The target is a response regulatory domain-containing protein from Alphaproteobacteria.

Target sequence: MPDGQHRSVFLVEDEVMIRMMVSDMLEELGYSVAAEAGDIDEAVRLVQCTEFDIAILDVNVNGKVISPVAEAVQMRNRPFVFATGYGVQGLPEKFRDRPTLQKPFQMETLARMIETTLKGVAA

Starting nanobody, numbered sequentially along the chain: EVQLLESGGGEVQPGGSLRLSCAASGFTLSTYLTSWYRQAPGKQREWVSTINRGGRTNYAESVKGRFTISRDNAKNTLYLQMSSLRAEDTAVYYCARFDYDKPAALNPDDSYVWGQGTLVTVKP

Predicted complex (target, then binder):
């Protein structure tokens, strides 16, 4: 993607290596990573002070449900997708219809999900 | 046939330096997120440093400013330059390739390909 059209991503993922891997995929796709968080409290704080175009939210962060972060992102009127691991549980009831990435995912799947989600907001 | 082989460990005085190497075969290092970990006697394996596919580096707080991870793509080799070594840096050091496409369902260690390790001893 052209540098003048960079979109920025807020990423929440508690596993350090997975978070670094997803950040790497995003940069290769031409997105910038506006902020990263590894726990719920950090994520809620960062949502309130960070500018971003879309959020990628792990459904379970350190054994806690992502609901407070998802609610905060929604209050900022920003689109988001969930990422879910093996044995998916704890998808917030309020957001059951939101786009969801099954971990592990390929860079191409990540790209398609972000593009589709951003286009849906523009409609 | 995917292999990681560490070398360069040894004994060193406090404040000394060592350079660890990890020769990779069966895959291209620069297409994976690759890391150094260490395990001191009686302790759990801990993350030390990672270099991503584009060459960006990250470090554990305990080694920042003293250790440098790097990669030589022509030699397909990962390095850890260690300086200002302390007794608490004594450990077996492992290089690792992170396999995101392997689920960590029952055993989280299945998400990594590990080398055999190289021992670093910093004398008291």
């Amino acid at each position: 993607m052209p540098d003048g059209q960079h979109r920025s991503v807020f990423l929440v993922e508690d596993e350090v290596m997975i978070r670094m891997m997803v950040s790497d995929m995003l940069e290769e796709l031409g997105y910038s990573v506006a902020a990263e968080a590894g726990d719920i409290d950090e994520a809620v704080r960062l949502v309130q002070c960070t500018e971003f175009d879309i959020a990628i939210l792990d459904v379970n962060v350190n054994g806690k449900v992502i609901s407070p972060v998802a609610e905060a992102v929604q209050m900022r009127n920003r689109p988001f997708v969930f990422a879910t691991g093996y044995g998916v549980q704890g998808l917030p009831e309020k957001f059951r219809d939101r786009p969801t990435l099954q971990k592990p995912f390929q860079m191409e799947t990540l790209a398609r999900m972000i593009e589709t989600t951003l286009k849906g907001v523009a409609a | 046939e995917v292999q990681l082989l560490e070398s360069g460990g040894g004994e060193v005085q406090p404040g000394g330096s060592l350079r660890l190497s990890c020769a990779a075969s069966g895959f291209t290092l620069s297409t994976y997120l690759t890391s150094w970990y260490r395990q001191a006697p009686g302790k759990q394996r801990e993350w030390v440093s990672t270099i991503n596919r584009g060459g960006r580096t990250n470090y554990a707080e305990s080694v920042k400013g003293r250790f440098t991870i790097s990669r030589d793509n022509a030699k397909n080799t990962l390095y850890l330059q260690m300086s200002s070594l302390r007794a608490e840096d004594t450990a077996v050091y492992y290089c690792a390739r992170f396999d995101y496409d392997k689920p960590a369902a029952l055993n989280p260690d299945d998400s990594y390909v590990w080398g055999q390790g190289t021992l670093v001893t910093v004398k008291p």

All structures and binding outcomes here are computed rather than measured.

## Valine at position 50

The binder's T50, in CDR2, rests against target M17 and M20. Where does T50→V stand relative to the starting design? Its predicted binding is about level, so T50 stays.

Valine touches both methionines too, suggesting that threonine's shape matters more than its hydroxyl. Elsewhere, binder N52 meets target M20, while binder Y100 leaves target I18 and P104.

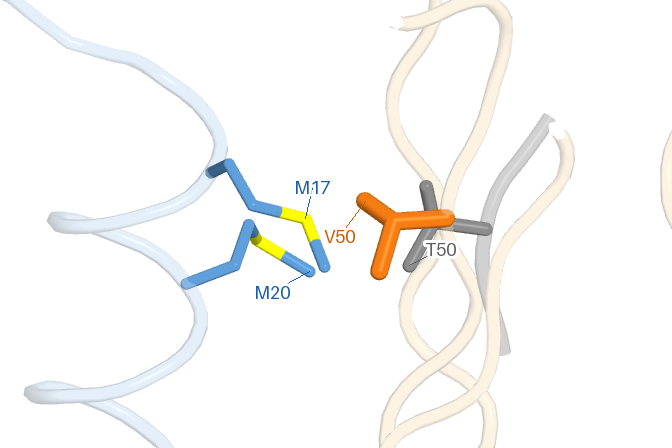
T50→V beside target M17 and M20, with the old side chain gray, the new one orange and target residues blue. Each close-up shows one of several predicted models, with close polar atoms joined by dashes; the text counts only contacts that most of the models share.

## Methionine at position 50

What does T50→M, a longer side chain facing the same two methionines, do to the strength of the complex? It is predicted to weaken it.

No reliable pose emerges. Since valine is tolerated, the space may simply favor a compact residue.

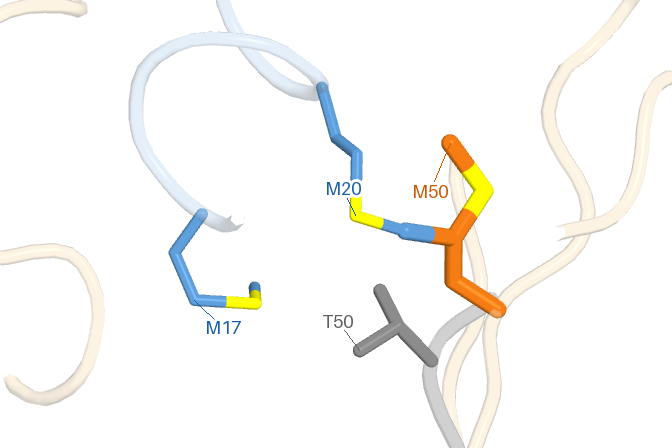
T50→M with target M17 and M20.

## Isoleucine at position 103

The binder's P103, in CDR3, makes no lasting target contact. How should P103→I affect complex formation? It is predicted to be strongly favored, and this becomes the best design so far.

Isoleucine nestles against target I18, K103 and P104, probably burying nonpolar surface that proline leaves uncovered. Binder Y100 trades its contact with target I18 for a hydrogen bond to the target's F105 backbone, and binder R53 reaches target M21.

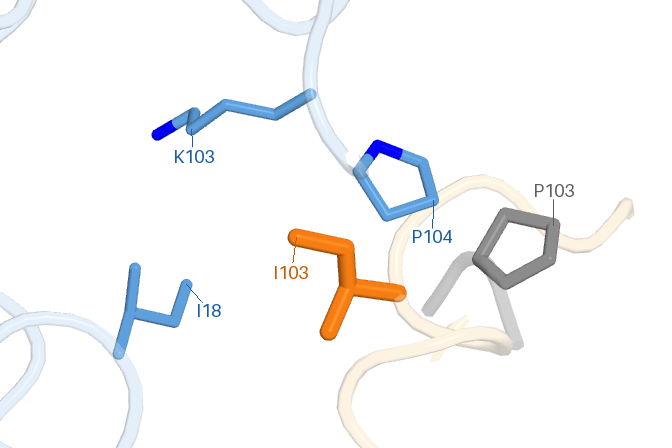
P103→I with target I18, K103 and P104.

## Glutamine at position 112

In CDR3, binder Y112 leans on target M17. Where does Y112→Q stand against the best design so far? Far behind in predicted binding.

Glutamine only grazes M17, and the pose shifts. Binder S35 and T50 lose their packing against M17, and target M21 meets binder I103 instead of R53. The aromatic ring may help hold the binder's orientation.

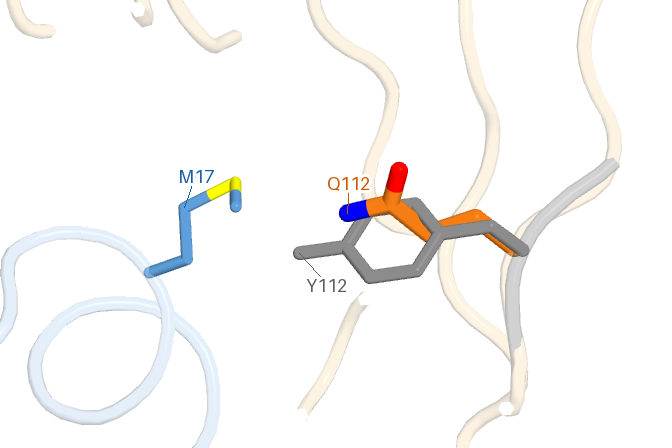
Y112→Q near target M17, with the old binder laid onto the new pose.

## Proline at position 100

Binder Y100, in CDR3, contacts target M21, M25 and P104 and hydrogen-bonds to the F105 backbone. What does Y100→P do to the complex? It is expected to weaken it greatly.

The pose is uncertain, but proline can replace neither tyrosine's reach nor its hydroxyl, and it may distort the loop.

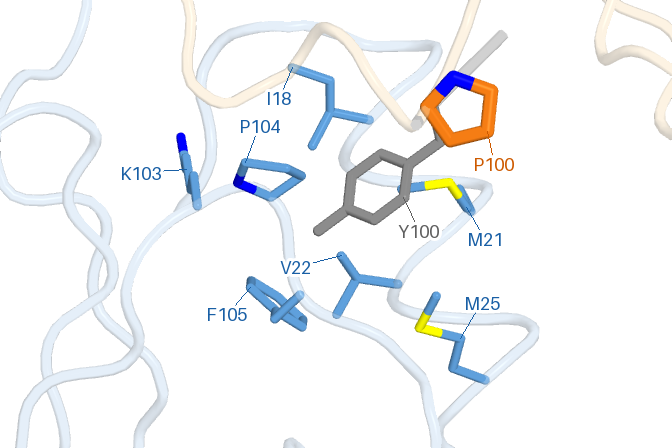
Y100→P with target residues including M21, M25, P104 and F105.

## Tyrosine at 53, methionine at 103

Binder R53, in CDR2, touches target M21 and forms a salt bridge with E28, while binder I103 covers target I18, K103 and P104. How should R53→Y/I103→M affect complex formation? It is predicted to be disfavored.

Methionine keeps isoleucine's partners, but tyrosine finds no stable contact, and binder L33 loses target M20. The missing salt bridge is a plausible cause, though neither mutation is tested alone.

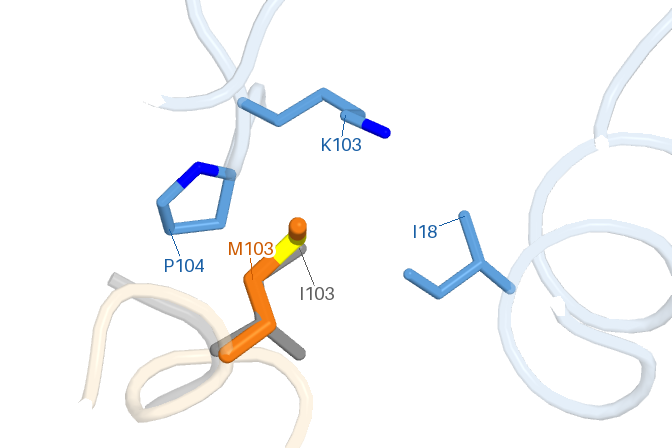
I103→M with target I18, K103 and P104.

## Serine at position 52

Binder N52, in CDR2, lies against target D24 and hydrogen-bonds to it. Where does N52→S place? Ahead in predicted binding, making it the best design so far.

Serine keeps the hydrogen bond, and neighboring R53 gains both a backbone hydrogen bond and a salt bridge to target D24. The smaller side chain probably lets the loop settle around this acidic residue.

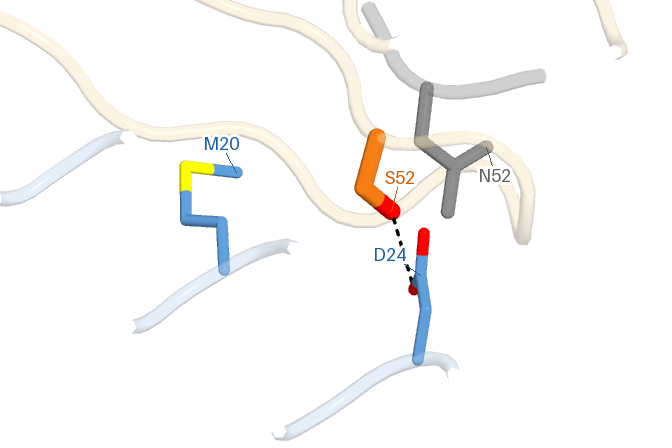
N52→S with target M20 and D24.

## Arginine at position 35

Binder S35, in CDR1, just brushes target M17. What does S35→R do to the strength of the complex? It weakens it sharply in the prediction.

There is no dependable pose to explain why. A long, charged side chain may fit poorly beside the nonpolar methionine.

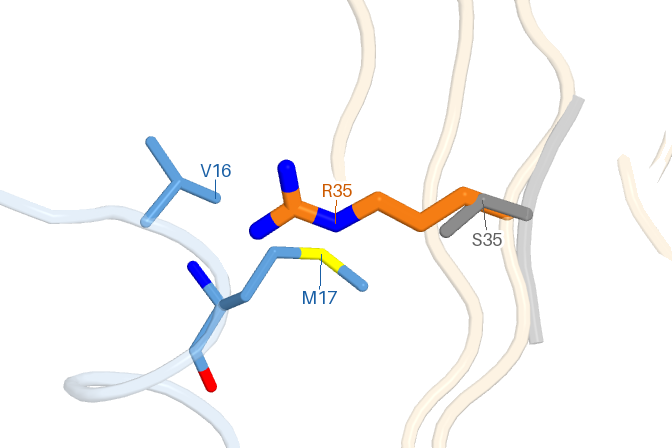
S35→R near target V16 and M17, with the variant laid onto the earlier design's pose.

## Glycine at 35, histidine at 100

Binder S35 skims target M17, while binder Y100 spans target M21, M25, P104 and the F105 backbone. What is the outlook for complex formation with S35→G/Y100→H? It is predicted to be strongly disfavored.

Glycine has no lasting contact, and histidine retains only M21. Binder R53 also loses target M21 and its backbone hydrogen bond to D24. Histidine's shorter reach could explain much of this, but glycine may contribute.

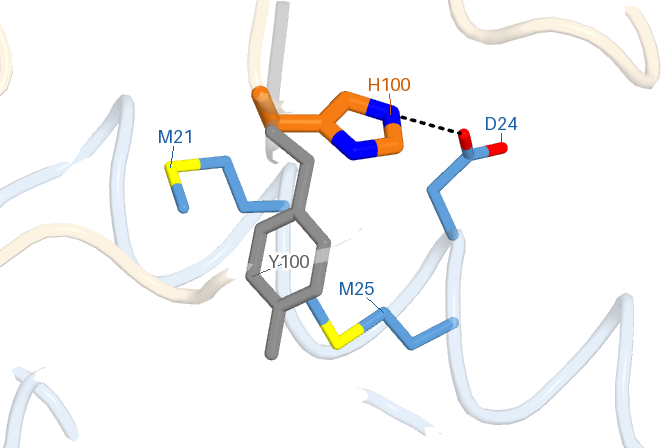
Y100→H near target M21, D24 and M25, with the old binder laid onto the new pose.

## Glutamate at 58, arginine at 111

Binder N58, in CDR2, sits against target M20, and binder S111, in CDR3, has no regular partner. Where does N58→E/S111→R stand? Ahead in predicted binding, so both mutations join the best design so far.

Glutamate keeps the M20 contact, and arginine forms a salt bridge with target E15. That charge pair is a likely benefit, although this variant cannot separate the two mutations.

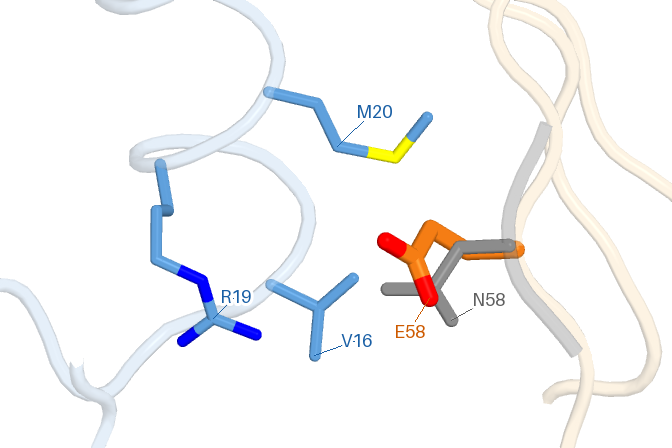
N58→E with target V16, R19 and M20.

## Leucine at position 103

Binder I103 still lies against target I18, K103 and P104. What does I103→L do to the complex's predicted strength? Nothing notable, so isoleucine stays.

Leucine touches the same residues, suggesting that this patch accepts either branched, nonpolar shape.

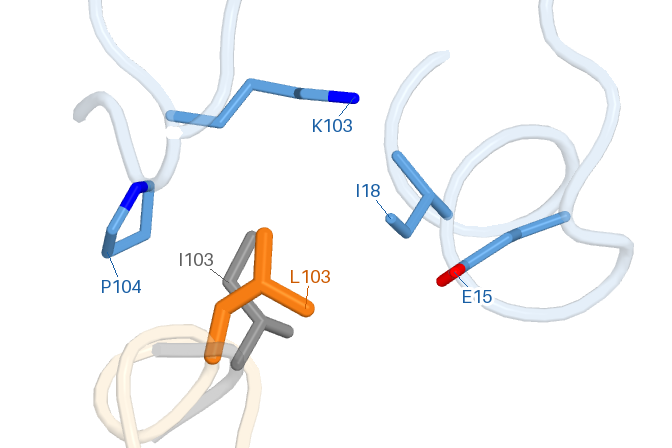
I103→L with target E15, I18, K103 and P104.

## Arginine at 54, glycine at 104

Binder G54, in CDR2, scarcely reaches target D24. Binder A104, in CDR3, rests on target Y86 and hydrogen-bonds to it through its own backbone. How should G54→R/A104→G affect complex formation? It is predicted to be about unchanged, and neither mutation is kept.

Arginine lies along target D24, E27 and E28, and binder R56 meets target M20, but glycine nearly loses Y86. The gains and losses may cancel.

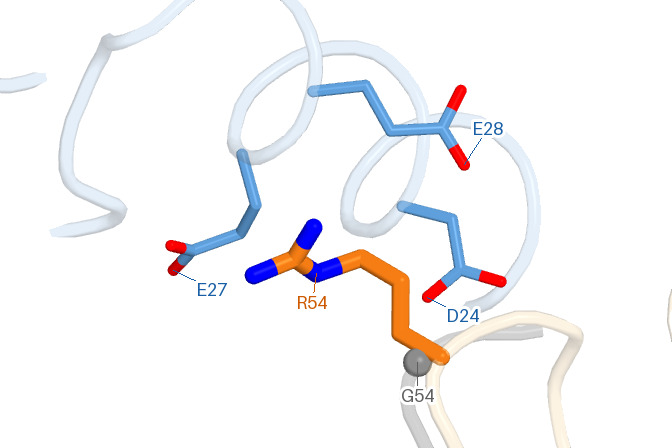
G54→R with target D24, E27 and E28.

## Glutamine at position 56

Binder R56, in CDR2, forms a salt bridge with target E36. Where does R56→Q stand against the best design so far? About level in predicted binding, so R56 remains.

Glutamine gives up the bridge and only grazes target M20. The charge pair apparently adds little, perhaps because water competes for both partners.

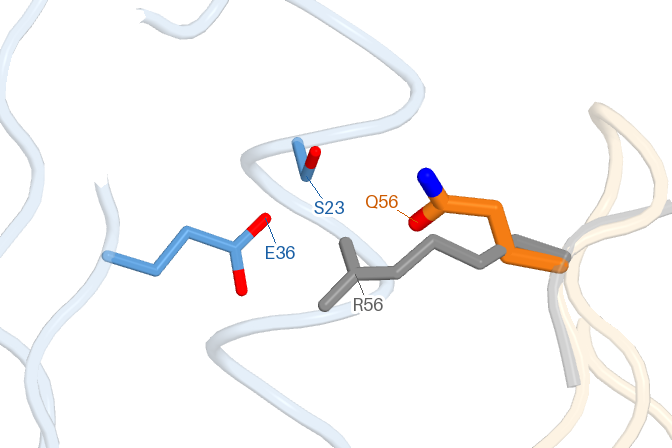
R56→Q with target S23 and E36.

## Asparagine at 33, lysine at 53

Binder L33, in CDR1, sits among target M17, M20 and M21, while binder R53 touches target M21 and forms salt bridges with D24 and E28. What does L33→N/R53→K do to the complex? It is predicted to weaken it severely.

Asparagine hydrogen-bonds to the M17 backbone but loses leucine's packing, and lysine hardly reaches D24. Binder W47, S52 and Y100 pick up target M17, M20 and I18, respectively, apparently without making up the difference. Either mutation, or both, could be responsible.

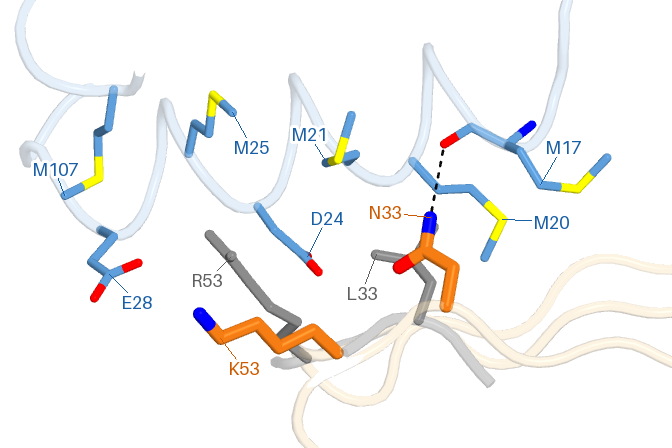
L33→N/R53→K with target residues including M17, M20, M21, D24 and E28.

## Phenylalanine at position 111

Binder R111 pairs with target E15. How should R111→F affect complex formation? It is predicted to be disfavored, so arginine stays.

Phenylalanine finds no consistent partner, although binder Y112 regains target M17. This single mutation supports the idea that the E15 salt bridge is useful.

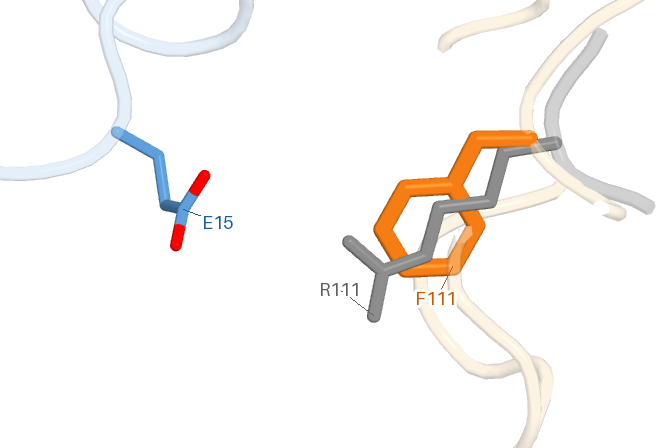
R111→F with target E15.

## What the target wants

The best design overall carries N52→S/N58→E/P103→I/S111→R. It has a confidently modelled interface and is predicted to bind far better than the start.

Final sequence: EVQLLESGGGEVQPGGSLRLSCAASGFTLSTYLTSWYRQAPGKQREWVSTISRGGRTEYAESVKGRFTISRDNAKNTLYLQMSSLRAEDTAVYYCARFDYDKIAALNPDDRYVWGQGTLVTVKP

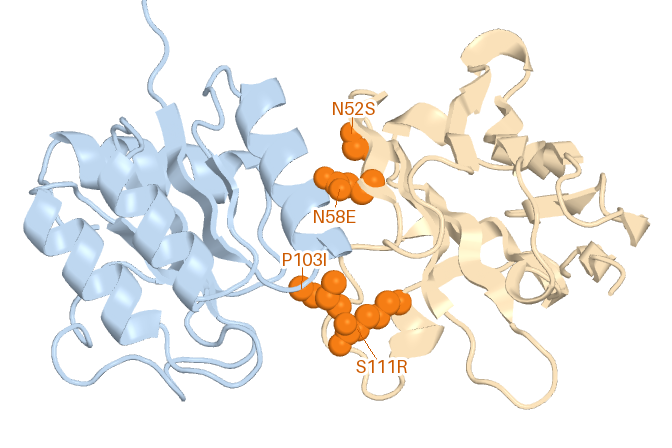
The final complex, with the target pale blue, the binder pale orange and side chains that differ from the start as orange spheres.

The predictions favor covering the target's helical methionines, M17, M20 and M21, with largely nonpolar surface. Binder L33 and F98 supply this, along with a compact threonine or valine at 50. In CDR3, they favor tyrosine at 100, reaching target M21, M25 and the F105 backbone, and isoleucine or leucine at 103, against target I18, K103 and P104. Tyrosine is also much preferred to glutamine at binder position 112, although its M17 contact comes and goes.

Around that core, the favored design meets the target's acidic residues with S52 at D24, R53 at D24 and E28, and R111 at E15. The salt bridge from binder R56 appears dispensable.

The predictions argue against long side chains at binder positions 35 and 50, proline at 100 and phenylalanine at 111. Replacing L33 or R53, or putting histidine at 100, also looks risky, though that evidence comes only from paired mutations.